# A minibinder at the sheet edge of ribosomal RNA large subunit methyltransferase H

The starting design was a 92-residue minibinder that lay along an exposed β-strand of its target, ribosomal RNA large subunit methyltransferase H. All structures and binding effects described here were computed, not measured.

Target sequence: MLKINIITVGKVKEQYINDGIKEFSKRLSKYVSLKIVELAEEADNATSVDIESNRILAYLEKTKGYTILLDLKGKELDSVELSNKISKLTINYSEISFLIGGSKGINNMVREKCDYSLCFSKFTFPHQLFRLILLEQIYRSICIINNIKYHK

Starting design: MKVEKERIASDGSRISIELSVDDDNEVTATLRIRRVGLDADSIRVRGFPKNDELLDELFDFLLEILSPEDDEAIKLVEEAKRVARLLLASNQ

This is the structural model for those sequences.
């Protein structure tokens, strides 16, 4: 069974976003081994990006598989292209991790550790809402791969 | 329902797992580590483990973060996993 990790920084405080995350996580768990990891967030100051990035690096040192960074400077893929990328990755990887950095960003050491940078959109989204959007798009990709009616 | 377990690791660190299982069988585990002389660190893990293997995978990650060779960390993780198993069974 494919393992998917969602690595995030900070908590989701809005209940409607948590409800949406729970719904897509429940759907995904029928097809993949899903784990959502929430790393601690720092108060906004001069060192908080590096502290948060060090937490991410410590986690990535303990993980295997392919790591995809969500980054506005990444490559844009549509839903079919993302599903094709995930499908091809499963040939050589049993584990895929999706990383969302903190609201303040990540440092270059995190970028260098990740295997691929993905951009969903040029729009800026609230960090918490983006987490929900990511889960929905991963679910959409699984539906495309498995020929489940969802993507039209 | 939340359940918290705490131990003192071999290096003197205070380690705890706060565990909850909801009506949809979502398991949430929050690991907190307070090392001597350092700020507390926390990691929260969420999932829907449908069987014992998936439940084991969820908690094996937490043990790797603590120290898989530390007897107190092993006891803490096994205790939390046992409680999660009981809470999941009680939902049925």
């Amino acid at each position: 069974m494919l393992k998917i990790n969602i690595i995030t920084v900070g908590k989701v405080k809005e209940q409607y976003i948590n409800d949406g995350i729970k719904e897509f996580s429940k759907r995904l768990s029928k097809y993949v081994s899903l784990k959502i990891v929430e790393l601690a967030e720092e108060a906004d100051n001069a060192t908080s990006v590096d502290i948060e990035s060090n937490r991410i690096l410590a986690y990535l040192e303990k993980t295997k598989g392919y790591t995809i960074l969500l980054d506005l400077k990444g490559k844009e893929l549509d839903s079919v292209e993302l599903s094709n990328k995930i499908s091809k990755l499963t040939i050589n990887y049993s584990e895929i991790s999706f990383l969302i950095g903190g609201s303040k960003g990540i440092n270059n050491m995190v970028r260098e550790k990740c295997d691929y940078s993905l951009c969903f959109s040029k729009f800026t989204f609230p960090h918490q809402l983006f987490r929900l959007i990511l889960l929905e798009q991963i679910y959409r990709s699984i539906c495309i791969i498995n020929n489940i009616k969802y993507h039209k | 329902m939340k359940v918290e377990k705490e131990r003192i690791a071999s290096d003197g660190s205070r380690i705890s797992i706060e565990l909850s299982v909801d009506d949809d069988n979502e398991v949430t585990a929050t690991l907190r580590i307070r090392r001597v002389g350092l700020d507390a660190d926390s990691i929260r893990v969420r999932g829907f483990p449908k069987n014992d293997e998936l439940l084991d995978e969820l908690f094996d990650f937490l043990l790797e973060i603590l120290s898989p060779e530390d007897d107190e960390a092993i006891k803490l993780v096994e205790e939390a996993k046992r409680v999660a198993r009981l809470l999941l069974a009680s939902n049925q």

The binder's fourth strand paired with the target through backbone hydrogen bonds, from Ser42, Arg44 and Arg46 to target Ala40, Glu38 and Ile36. On one side, binder Phe48 and nearby aspartates met the target helix bearing Lys22 and Lys26. On the other, the binder's first helix faced target Lys35, Tyr59 and Lys62.

## The paired strand and its flanks

The first candidate, Ile43→Leu, left predicted binding about the same. Isoleucine had rested against target Leu39, and leucine reached Val37 as well, while binder Phe61 lost its contact with that valine. Either aliphatic shape seemed to fit, and isoleucine stayed.

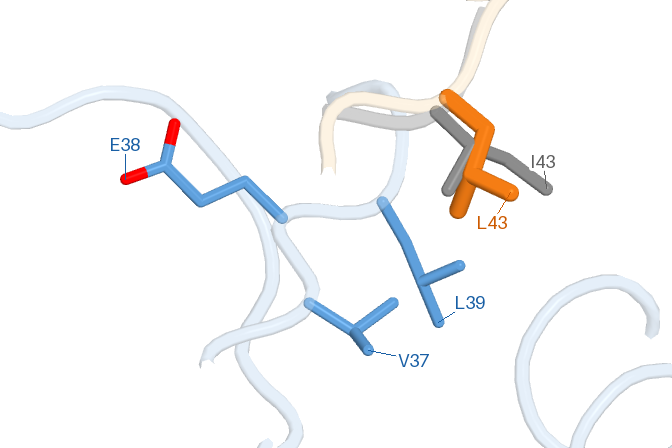
Ile43→Leu beside target Val37, Glu38 and Leu39, with the old side chain gray, the new one orange and target residues blue. In every panel, a dashed line is a polar contact in that particular model; the text follows the consensus of the predictions, so the two can differ.

Arg46→Leu/Glu64→Trp brought a large predicted loss. The pair removed a salt bridge to target Glu38 and put a bulky ring where glutamate had neighbored target Lys62. The binder could no longer be placed reliably, and neither mutation could be blamed alone.

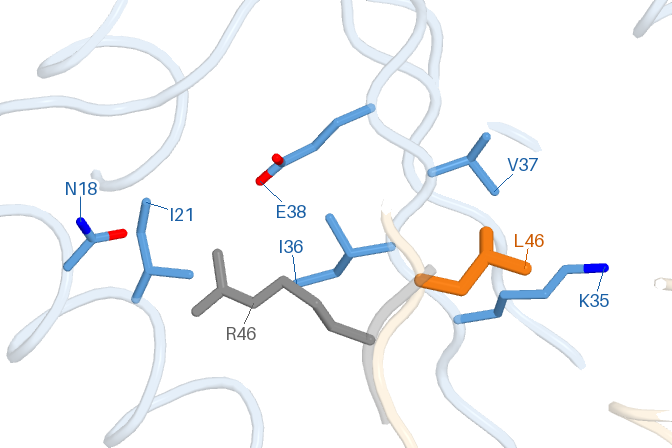
Arg46→Leu, with the candidate laid onto the earlier pose, near target Asn18, Ile21, Ile36 and Glu38.

Phe48→Asp also produced a large predicted loss. The ring had lain across target Lys22, Ser25 and Lys26, and without it no dependable complex emerged. Although lysines might seem to invite an acid, their long hydrocarbon stems probably offered a surface better suited to a ring.

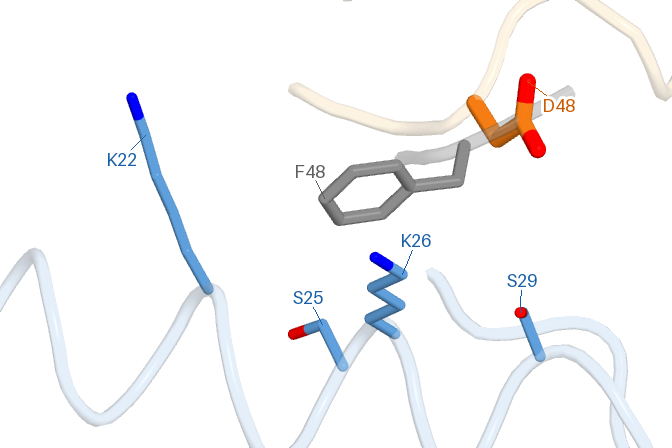
Phe48→Asp with target Lys22, Ser25, Lys26 and Ser29.

With Arg46→Tyr, the prediction was essentially unchanged. Tyrosine kept the backbone bond to target Ile36, lay against Ile36 and Glu38, and replaced the salt bridge to Glu38 with a hydrogen bond. The exchange was apparently even, so the starting design remained the best so far.

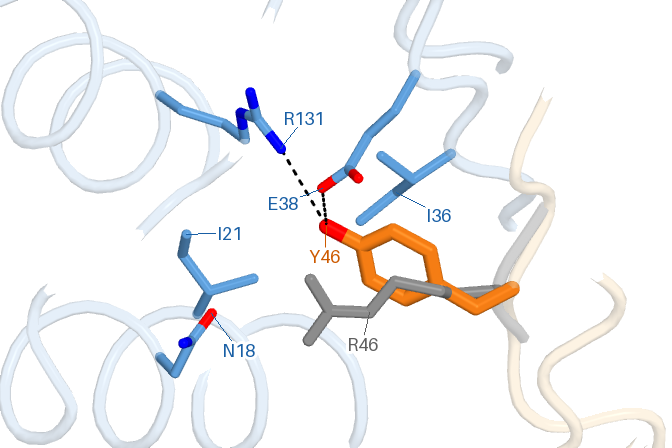
Arg46→Tyr among target Asn18, Ile21, Ile36, Glu38 and Arg131.

Glu64→Val gave a predicted gain and was carried forward. Glutamate had made only a backbone hydrogen bond with target Lys62, whereas valine nestled against Ala58, Tyr59 and Lys62. A compact nonpolar group plausibly suited this face of the target helix. Elsewhere, binder Glu57 acquired a salt bridge to target Lys35, and binder Arg46 lost its bridge to Glu38.

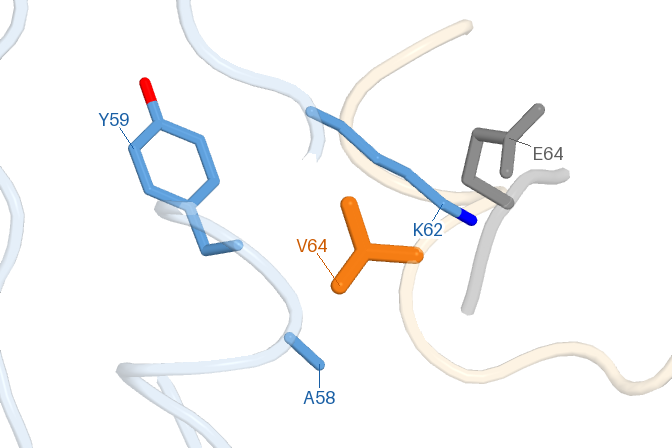
Glu64→Val against target Ala58, Tyr59 and Lys62, with the old binder laid onto the new pose.

Arg46→Thr added another predicted gain, making a new best design so far. Both residues formed the same backbone bond to target Ile36, and the only new contact was distant, between binder Asp41 and target Arg55. The contacts thus explained little, though threonine's preference for β-strands may have steadied the pairing.

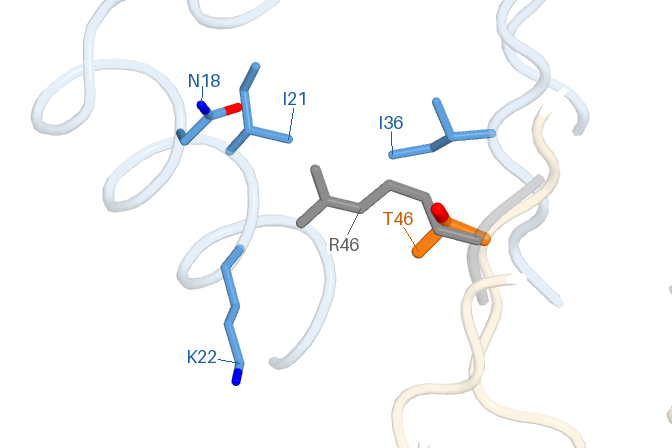
Arg46→Thr near target Asn18, Ile21, Lys22 and Ile36.

## The middle of the strand and the first helix

For Arg44→Leu, the outcome was a large predicted loss. Besides its backbone bond, arginine had lain along target Glu38 and formed a salt bridge with it. Leucine offered neither that reach nor that charge, which may be why the binder's placement became uncertain.

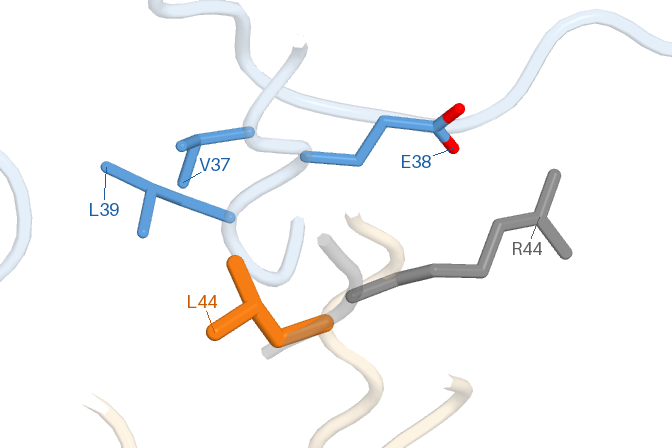
Arg44→Leu, with the candidate laid onto the earlier pose, beside target Val37, Glu38 and Leu39.

Arg44→Met/Asp60→Asn likewise led to a large predicted loss. Arg44 had engaged target Glu38 and Asp60 had grazed target Lys62, but neither replacement held a consistent contact. The binder shifted, and its Asp22 and Asp24 lost their salt bridges to target Lys22. The two mutations' effects could not be separated.

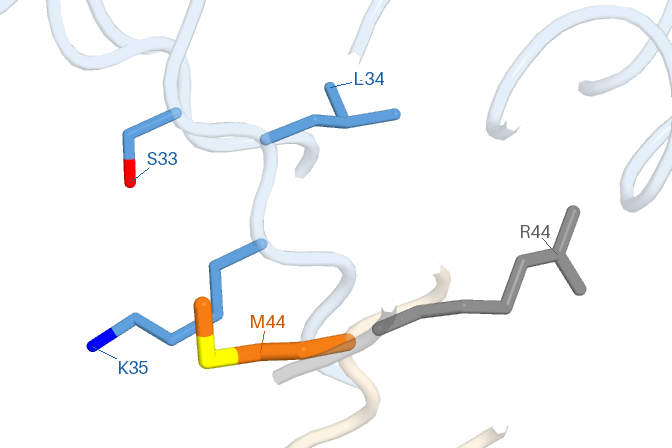
Arg44→Met with target Ser33, Leu34 and Lys35, the old binder laid onto the new pose.

The candidate Val45→Asp/Phe61→Trp suffered a large predicted loss. Valine had sat just within reach of target Ile36 and Val37, and phenylalanine against target Lys35 and Tyr59. No trustworthy arrangement was found afterward. A charge in nonpolar surroundings, an oversized ring or both could have been responsible.

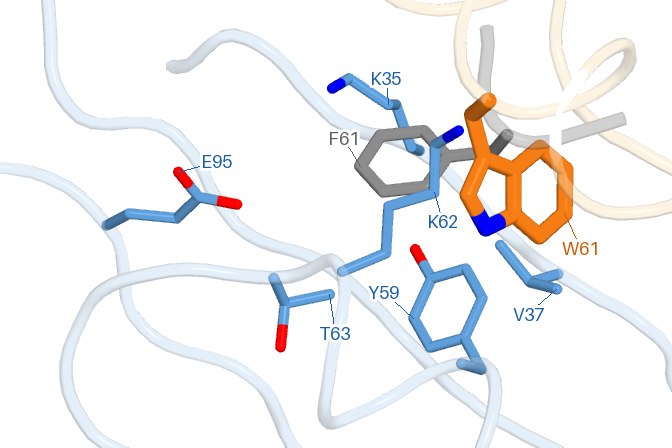
Phe61→Trp, with the candidate laid onto the earlier pose, near target Lys35, Val37, Tyr59 and Lys62.

Asp60→Thr alone caused a large predicted loss. Aspartate had only brushed target Lys62, so its contacts did not explain why the complex became ill-defined. One possibility is that β-branched threonine unsettled the binder's helix at this position.

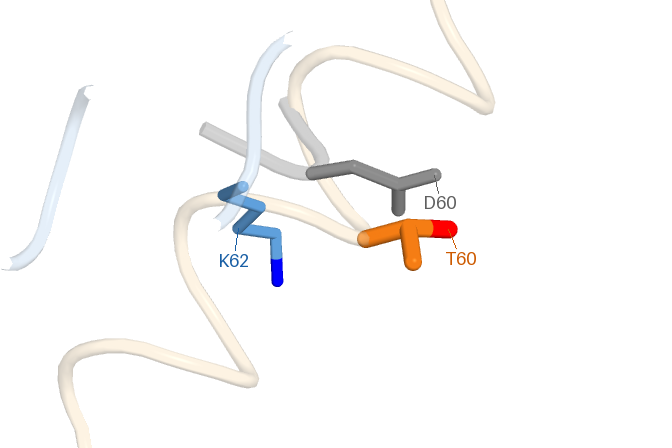
Asp60→Thr near target Lys62, with the candidate laid onto the earlier pose.

Asp39→Pro/Phe61→Glu yielded a predicted gain, and both mutations joined the best design so far. Glutamate preserved the ring's packing against target Lys35 and Tyr59 while adding a salt bridge to the former and a hydrogen bond to the latter. Binder Glu57 gave up its own bridge to that lysine. In the loop, where aspartate had lacked a stable partner, proline lightly touched target Glu42 and Arg55, and binder Ala40 gained a backbone hydrogen bond to Arg55. Better polar matching, a stiffer loop or both may have helped, but neither mutation was tested alone.

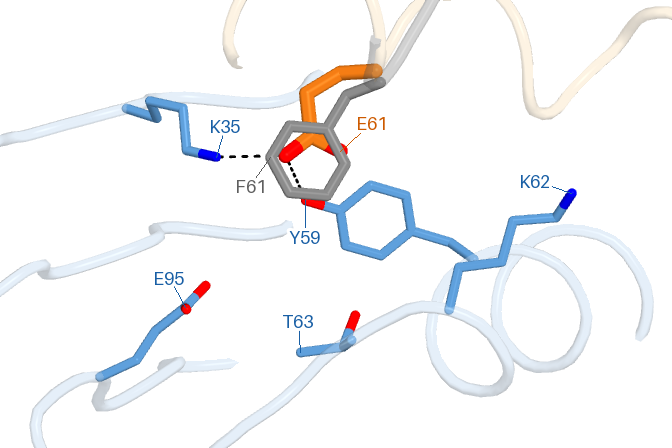
Phe61→Glu with target Lys35, Tyr59 and Lys62.

Arg44→Ala resulted in a predicted loss. By this stage arginine lay against target Glu38 without a salt bridge, close to the like charge of target Lys11. Alanine removed that possible repulsion and kept the backbone bond, but lost the packing, while binder Asp22 and Glu26 lost their bridges to target Lys22. Strand pairing alone apparently did not replace what arginine supplied.

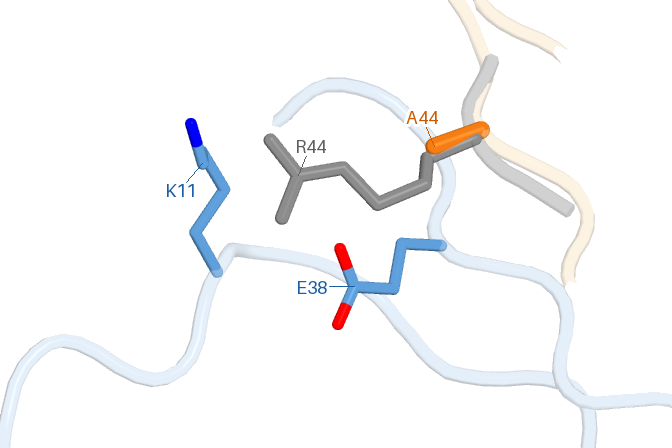
Arg44→Ala with target Lys11 and Glu38.

## The rim of the interface

Leu54→Thr made no appreciable difference to predicted binding and was not kept. Leucine had merely skimmed target Lys3 and Ser33, and threonine made no lasting contact, consistent with a peripheral position. A salt bridge from binder Glu26 to target Lys22 disappeared at no evident cost.

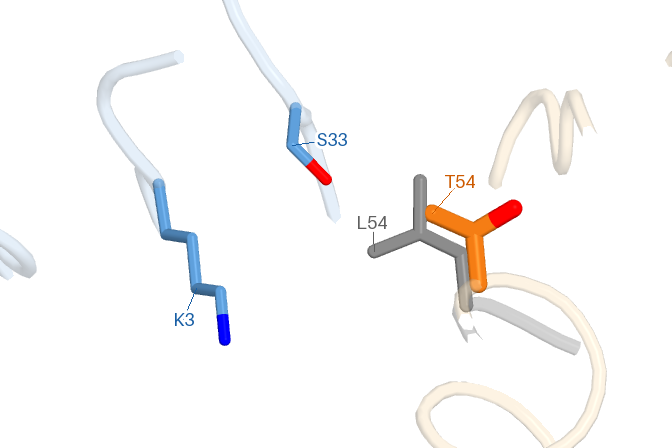
Leu54→Thr near target Lys3 and Ser33.

Asp41→Trp incurred a predicted loss. Aspartate had pressed against target Arg55 and paired with its charge, whereas tryptophan made only glancing contact with target Ala40 and Arg55. The backbone bond from binder Ala40 to that arginine also vanished. Charge seemed to matter more here than bulk.

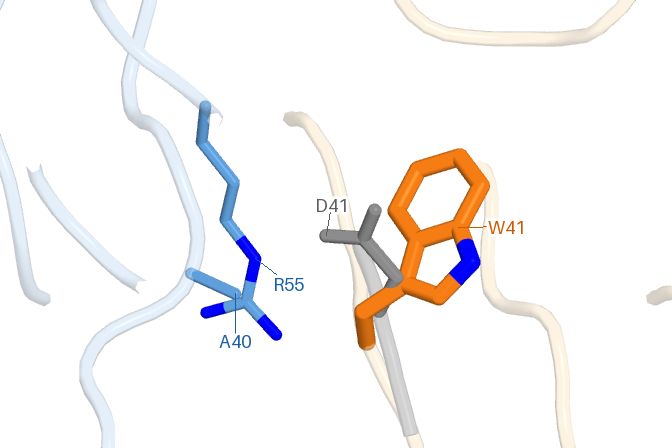
Asp41→Trp beside target Ala40 and Arg55.

Phe48→Leu came with a large predicted loss. Phenylalanine had covered target Ser25, Lys26 and Ser29, but leucine found no steady partner, and binder Asp24 lost its salt bridge to Lys26. Together with the aspartate result, this suggested that the site needed a broad, flat ring and that nonpolar character was not enough.

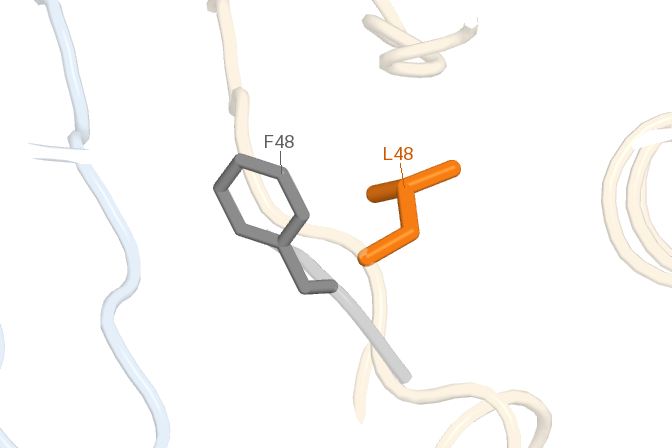
Phe48→Leu, with the old binder laid onto the new pose and no target residue close enough to draw.

## The interface as a whole

The best design overall carried Asp39→Pro/Arg46→Thr/Phe61→Glu/Glu64→Val. It showed a large predicted gain over the start, with a confidently modelled interface.

Final design: MKVEKERIASDGSRISIELSVDDDNEVTATLRIRRVGLPADSIRVTGFPKNDELLDELFDELLVILSPEDDEAIKLVEEAKRVARLLLASNQ

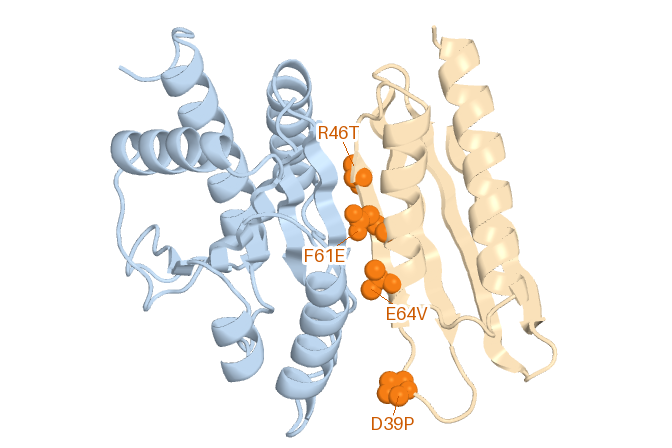
The final complex, with the target pale blue, the binder pale orange and side chains that differ from the start as orange spheres.

The predictions favored a binder strand paired with target Ile36, Glu38 and Ala40. Along that strand, they preferred aspartate at 41 facing target Arg55, arginine at 44 against target Glu38, and threonine at 46, while position 43 accepted isoleucine or leucine. On one flank they favored an aromatic ring at 48, with binder acids nearby to meet target Lys22 and Lys26. On the other they favored a compact nonpolar residue at 64 and, tested only together with Pro39, glutamate at 61 to engage target Lys35 and Tyr59.

They argued against replacing binder Phe48 or Arg44, putting tryptophan at 41, or placing threonine at 60, however little that position touched the target. Tryptophan at 61 or 64 and aspartate at 45 also warranted caution, although each appeared only alongside a second mutation.